Side-chain replacements in a minibinder against a peptidase M41 domain-containing protein

The target is a peptidase M41 domain-containing protein.

Target sequence: MSGLNFRTERRTDWHFDVRSGMTTRNPMPELPPGVSVTGALDLPVDELRRALATHEAGHAVVLLHFGAPFERVYIRDDLGVAPDHAGSGGAVVLGTTWSTPLLDGLTMLAAGERAQDRWLRENGRWNAKRGWVTELAAIGDRRDIYEAVQDAFDEDVTFNTGDDPCRDLAALHNHTDALLNALWGQVGRIADALTRHGALTEAQAAEAAGFTTDGQKPKRWWGR

Starting binder: MKLKTIDLNELFEVPEGESPEQAKAHISKLVSKAFENANEPQLLFFPSKDGRKRYFYIPEKKE

This is the structural model for those sequences.
Amino acid sequence: MSGLNFRTERRTDWHFDVRSGMTTRNPMPELPPGVSVTGALDLPVDELRRALATHEAGHAVVLLHFGAPFERVYIRDDLGVAPDHAGSGGAVVLGTTWSTPLLDGLTMLAAGERAQDRWLRENGRWNAKRGWVTELAAIGDRRDIYEAVQDAFDEDVTFNTGDDPCRDLAALHNHTDALLNALWGQVGRIADALTRHGALTEAQAAEAAGFTTDGQKPKRWWGR
Amino acid sequence: MKLKTIDLNELFEVPEGESPEQAKAHISKLVSKAFENANEPQLLFFPSKDGRKRYFYIPEKKE
């Protein structure tokens, strides 16, 4: 038996939240004034650090899985909770130009919030407020997804009204969750290393995840 | 097919040791190559120091 609200991530009651400008599957909480978005997760600092590390590990593991390069992944020393900051608690820094199929790129963009959401659920920290805050903290990634879908199809992204993960955010989240489920051990190992070190190069993230590079050659060659 | 217009200055930071013109030429060549090889729709990502993921949509090559 599970908490059905926690397990049923594919909700049919997606709605537009006018205050954030975000379409969300979670009710908007009452937030005190002056609280940063990441501060609104309302977690002890060590758990906040790990939740944010798991967010970035989601991005990193998907990049590693597709063989897409990145310079480094990090979490901010202040975890993004500074009073004047509504940004993320970390980032993946891209060091070169590369391309990937549309679905893979959308999956990478979605992977941060989906990994963080799962970590909260697995660690008994998920509630609807934290679910909403996780979505809001990923609004930059979401905007990138929405713009890519608009560019590709000249249509707005939809929410749980279709099965195409390149067109429907709920379908994309389900696709992303399936990939993260297959890679969850690697996510955890990268998140552990990020929590300890604050920053990892691509090579360090790959080593932490336990990816073997000898027998695997990603087909994403871009040059010249 | 028509290349979607982009402002390359907004998509990437100039690499150390390159002029803005050299960086634009390198990126333009990579964009052109991505268009020539796109057997399916692509996202072309660019480097940045601020951690923001910057990309350009590449439609599937037709004909």

All structures and outcomes here are computed predictions, and none has been confirmed by experiment.

Our first mutant puts methionine in place of the binder's Leu44 and valine in place of Phe56, and predicted affinity rises. In the first strand, Leu44 lies against the target's Thr97, Trp98 and Ser99; methionine keeps only Thr97 and Ser99. Position 56, in the second strand, makes no lasting target contact either way. The contacts don't explain the gain, but both replacements enter the running best.

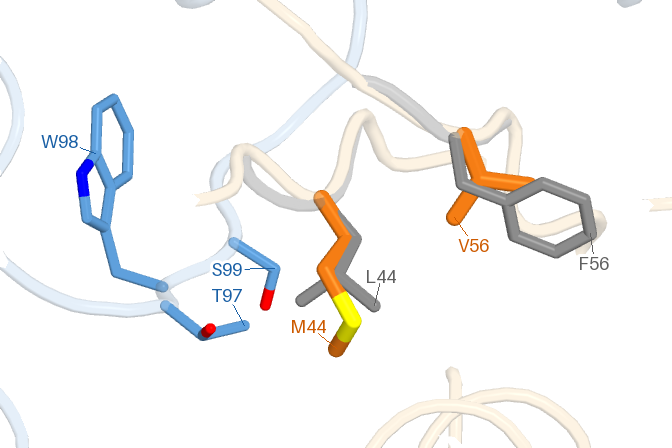
Methionine for Leu44 and valine for Phe56 by target Thr97, Trp98 and Ser99, with old side chains gray, new ones orange and target residues blue. Each close-up shows one of several predicted models, with close polar atoms joined by dashes; the text counts only contacts that most of the models share.

Isoleucine in place of Lys53, with arginine in place of Tyr57, is predicted to impair binding severely. The loop lysine lies along the target's His59, Met108 and Leu109 and forms a salt bridge with Asp141, while the second-strand tyrosine covers Asp151 and Ala152. The mutant has no reliable placement, so either loss could be responsible.

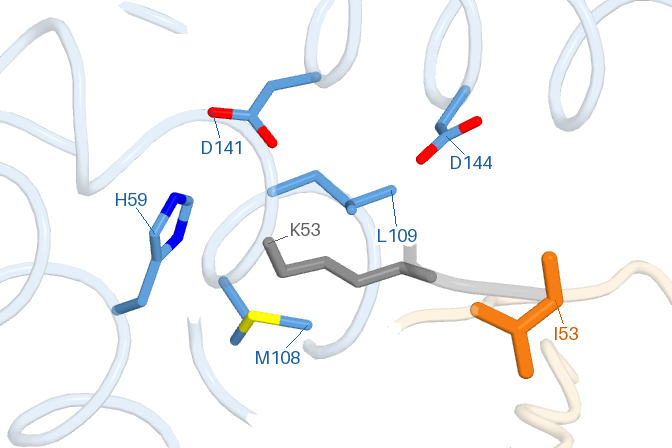
Isoleucine for Lys53, near target Met108, Leu109 and Asp141.

With serine in place of Pro41 and histidine in place of Leu43, predicted affinity falls sharply. These binder residues hydrogen-bond, backbone to backbone, with the target's Leu102 and Thr100 respectively, and Leu43 nestles among Leu102, Gly105 and Ala148. No trustworthy complex emerges, perhaps because polar side chains suit this greasy patch poorly.

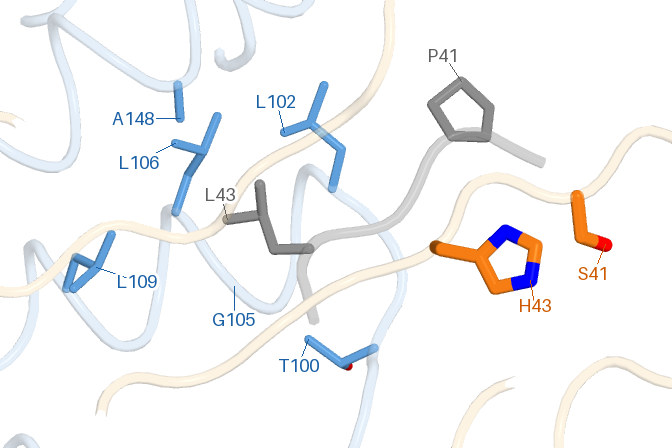
Serine for Pro41 and histidine for Leu43, overlaid on the earlier pose near target Thr100 and Leu102.

Tyrosine in place of Phe46 is predicted to be damaging. Either ring rests on the target's Thr97 from a binder loop, and the neighbouring Phe45 and Pro47 even gain contacts, with target Leu109 and Leu94. The added hydroxyl may be unwelcome, but the contacts don't show why.

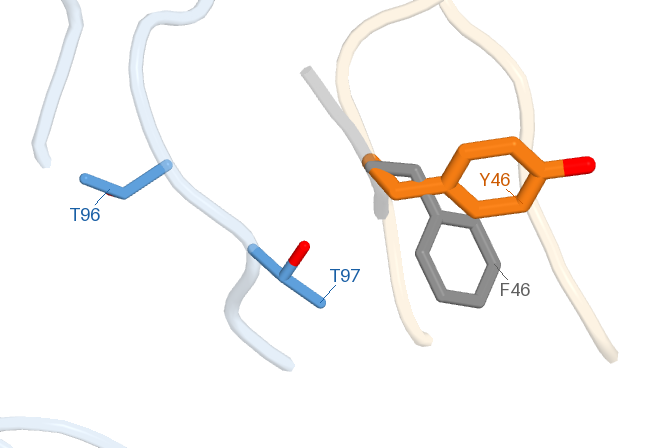
Tyrosine for Phe46, beside target Thr96 and Thr97.

Next come serine in place of Ile27 and methionine in place of Pro41, and predicted affinity drops steeply, leaving no dependable binding mode. Ile27, in the second helix, only grazes the target's Thr97, so its role may be to support the binder's fold. Pro41 may stiffen the loop where it meets target Leu102.

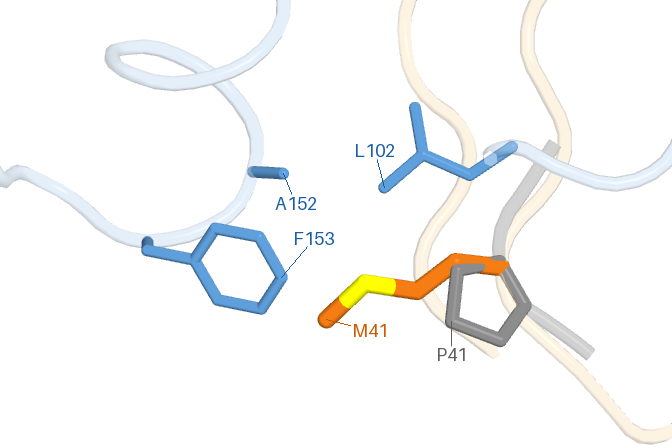
Methionine for Pro41, near target Leu102, Ala152 and Phe153.

Tryptophan in place of Leu43, together with tyrosine in place of Phe45, is predicted to be very damaging. Phe45 sits among the target's Leu94, Trp98, Gly105 and Met108, and its backbone pairs with Trp98. The mutant cannot be positioned with confidence; plausibly this nonpolar surface has little room for a larger ring or a hydroxyl.

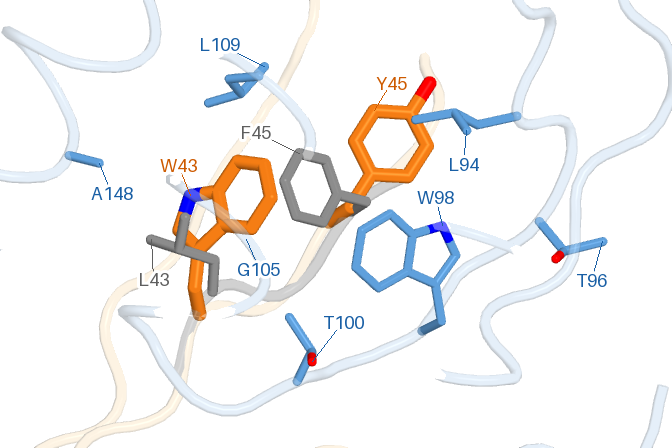
Tryptophan for Leu43 and tyrosine for Phe45, near target Leu94, Trp98, Gly105 and Ala148.

Glutamate in place of Lys4 and glutamine in place of Leu43 are predicted to impair binding greatly, and the docking again becomes uncertain. Lys4, in the first helix, forms a salt bridge with the target's Asp151, which glutamate would repel. Glutamine would bring an amide into leucine's hydrophobic site. Either could be costly.

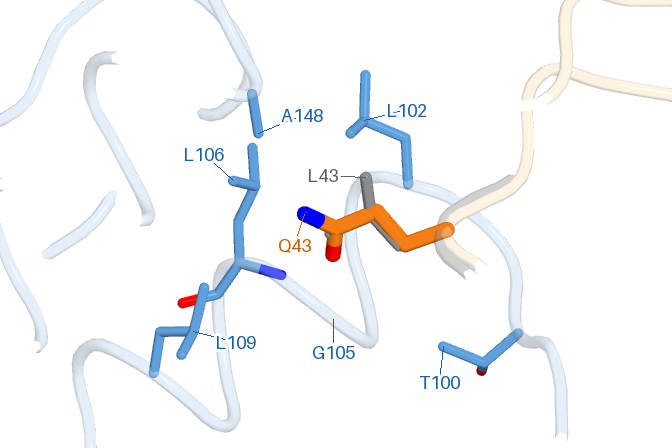
Glutamine for Leu43, among target Leu102, Gly105, Leu106 and Ala148.

Valine in place of Lys53, on its own, is predicted to be tolerated, with essentially no change. It keeps only the target's Leu109, giving up His59, Met108 and the Asp141 salt bridge. That bridge therefore looks dispensable, which points suspicion at Arg57 in the earlier pair, although isoleucine is not valine. The running best keeps its lysine.

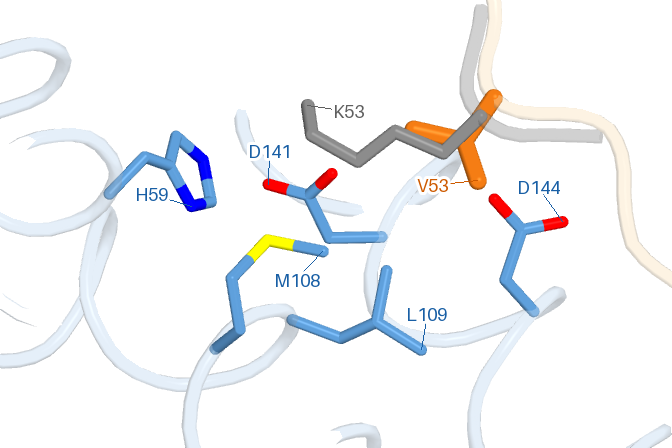
Valine for Lys53, near target Met108, Leu109 and Asp141.

Predicted affinity falls with isoleucine in place of Phe46 and lysine in place of Gly51. The ring against the target's Thr97 is removed, and a long side chain replaces a loop glycine that just brushes Ala91 and Val92. Shape or loop flexibility could matter, but the modelled placement is too uncertain to say.

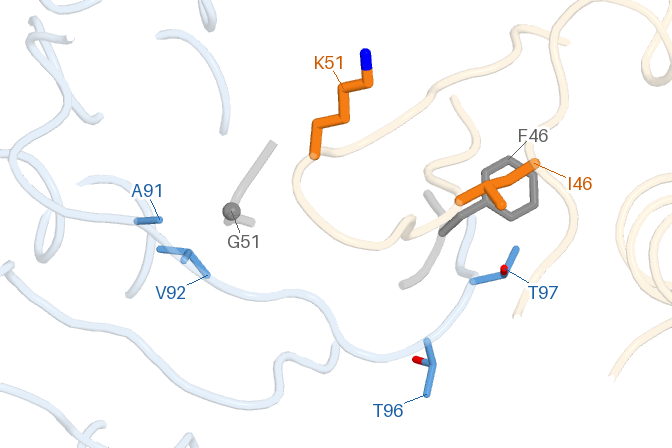
Isoleucine for Phe46 and lysine for Gly51, near target Ala91, Val92 and Thr97.

With leucine in place of Asp7 and asparagine in place of Leu8, predicted affinity rises sharply. Neither first-helix position holds the target, before or after. Yet the binder's Met1 gains a backbone hydrogen bond to target Asp151 and Lys2 gains a salt bridge to it, while Tyr55 loses its bond to the backbone of target Ala148. The pair may act by repositioning the binder's N-terminus, and both join the running best.

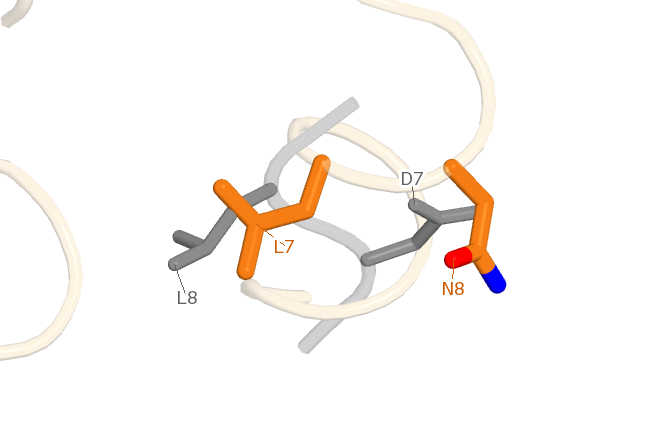
Leucine for Asp7 and asparagine for Leu8, with no target residue near enough to draw.

Phenylalanine in place of both Met44 and Tyr57 is predicted to be highly damaging. Position 44 keeps the target's Ser99 but loses Thr97, and position 57 lets go of Asp151 and Ala152. The binder shifts, and its Tyr55 loses a hydrogen bond to target Glu147. Added bulk at 44 or the missing hydroxyl at 57 might start that movement.

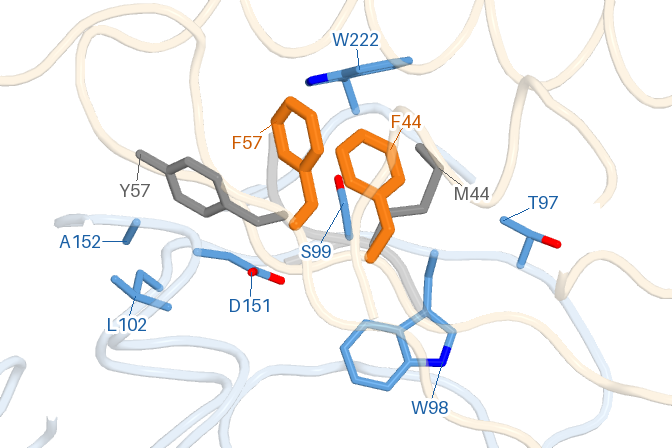
Phenylalanine for Met44 and Tyr57, near target Thr97, Ser99, Asp151 and Ala152.

Proline in place of Leu43, with glutamate in place of Pro47, sends predicted affinity far down and yields no credible complex. Proline lacks the amide hydrogen used in strand pairing, here with the target's Thr100. Glutamate puts a charge where Pro47 lies along target Gly95, Thr96 and Thr97. Their effects cannot be separated.

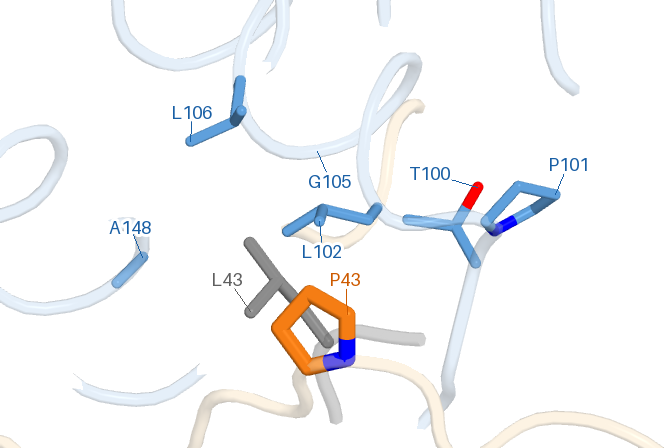
Proline for Leu43, overlaid on the earlier pose near target Thr100 and Leu102.

Serine in place of Tyr55 is predicted to improve binding. This second-strand tyrosine lies over the target's Asp144 and Ala148, hydrogen-bonding to Glu147 and the Asp144 backbone; serine merely skims Ala148 and Asp151. However, the binder's Arg52 now forms a salt bridge with Asp144, Leu43 reaches target Leu106, and Lys53 reaches target Leu94. Removing the ring seems to let its neighbours settle closer. Ser55 goes into the running best.

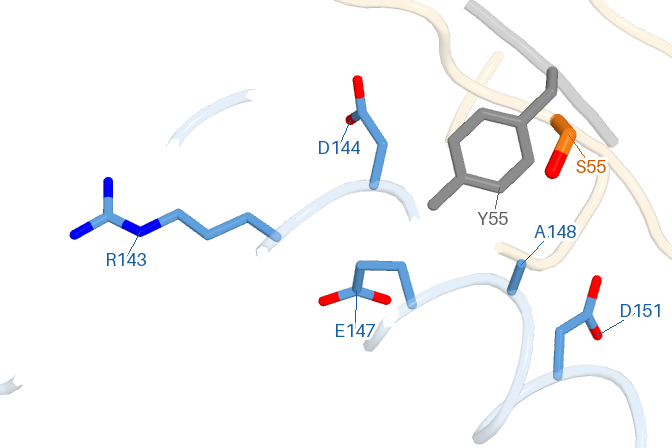
Serine for Tyr55, facing target Asp144, Glu147 and Ala148.

Serine in place of Lys2 and threonine in place of Arg52 are predicted to impair binding. Both loop salt bridges disappear, to the target's Asp151 and Asp144 respectively, and the binder's Tyr57 loses a backbone hydrogen bond to Asp151. Short, neutral side chains apparently serve this acidic helix less well, though we can't apportion the loss.

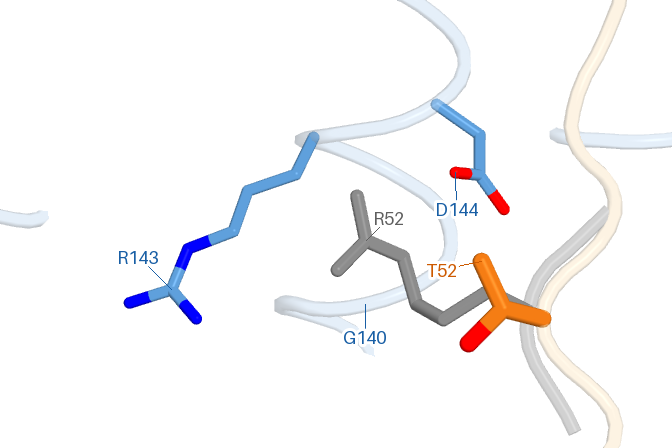
Threonine for Arg52, near target Gly140, Arg143 and Asp144.

With leucine in place of Glu40 and tryptophan in place of Phe46, predicted affinity plunges. The original loop residues touch the target's Pro101 and Thr97 respectively, but the mutant finds no convincing orientation. This fits a preference for phenylalanine at 46, though Leu40 may contribute.

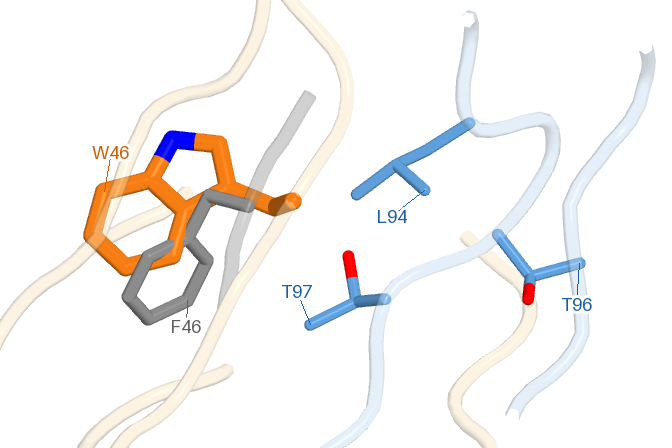
Tryptophan for Phe46, near target Leu94, Thr96 and Thr97.

Methionine in place of Leu30 leaves predicted affinity about level. Both hydrophobic side chains reach from the second helix to the target's Thr97, so they seem interchangeable. The running best retains leucine.

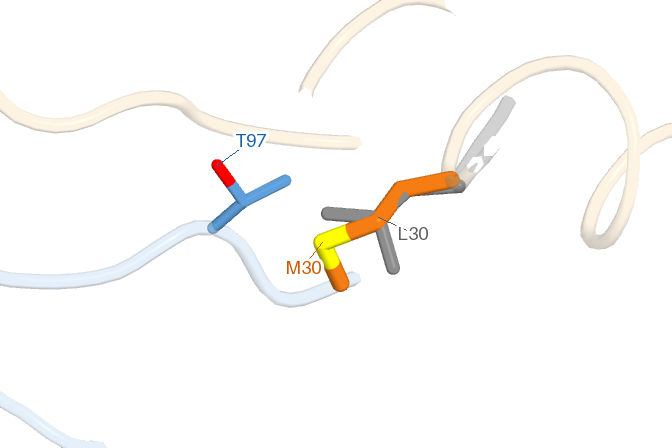
Methionine for Leu30, beside target Thr97.

The best design overall carries Leu7, Asn8, Met44, Ser55 and Val56. It has a confidently modelled interface and is predicted to bind far better than the starting binder.

Final binder: MKLKTILNNELFEVPEGESPEQAKAHISKLVSKAFENANEPQLMFFPSKDGRKRSVYIPEKKE

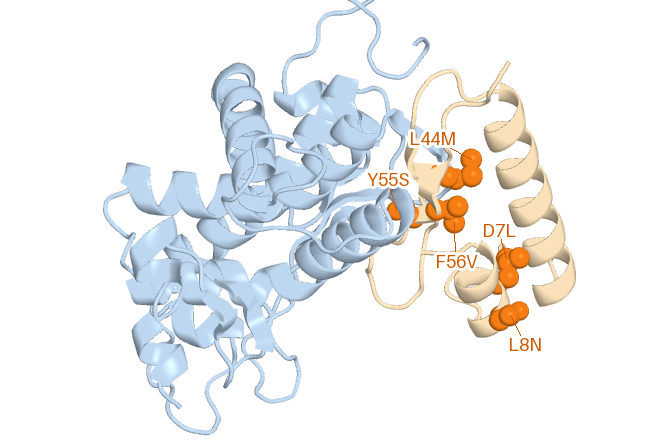
The final complex, with the target pale blue, the binder pale orange and the changed side chains as orange spheres.

So what does this target want? The predictions favor a binder whose residues 41 to 45 pair, backbone to backbone, with the target's Trp98, Thr100 and Leu102. Leu43 and Phe45 fill the adjoining hydrophobic surface, with proline at 41, methionine at 44 and phenylalanine at 46 alongside. Against the target's acidic helix, they favor Lys2 and Arg52 for Asp151 and Asp144, tyrosine at 57, and a small serine at 55. Positions 30 and 53 allow some latitude, and the Leu7 and Asn8 pair is predicted to help without direct contact.

The predictions argue against tyrosine at 46 and against removing the positive charges at 2 and 52 together. Polar, oversized or proline side chains at 43, and substitutes for Pro41 or Tyr57, also look best avoided, although each of these appears only alongside another replacement.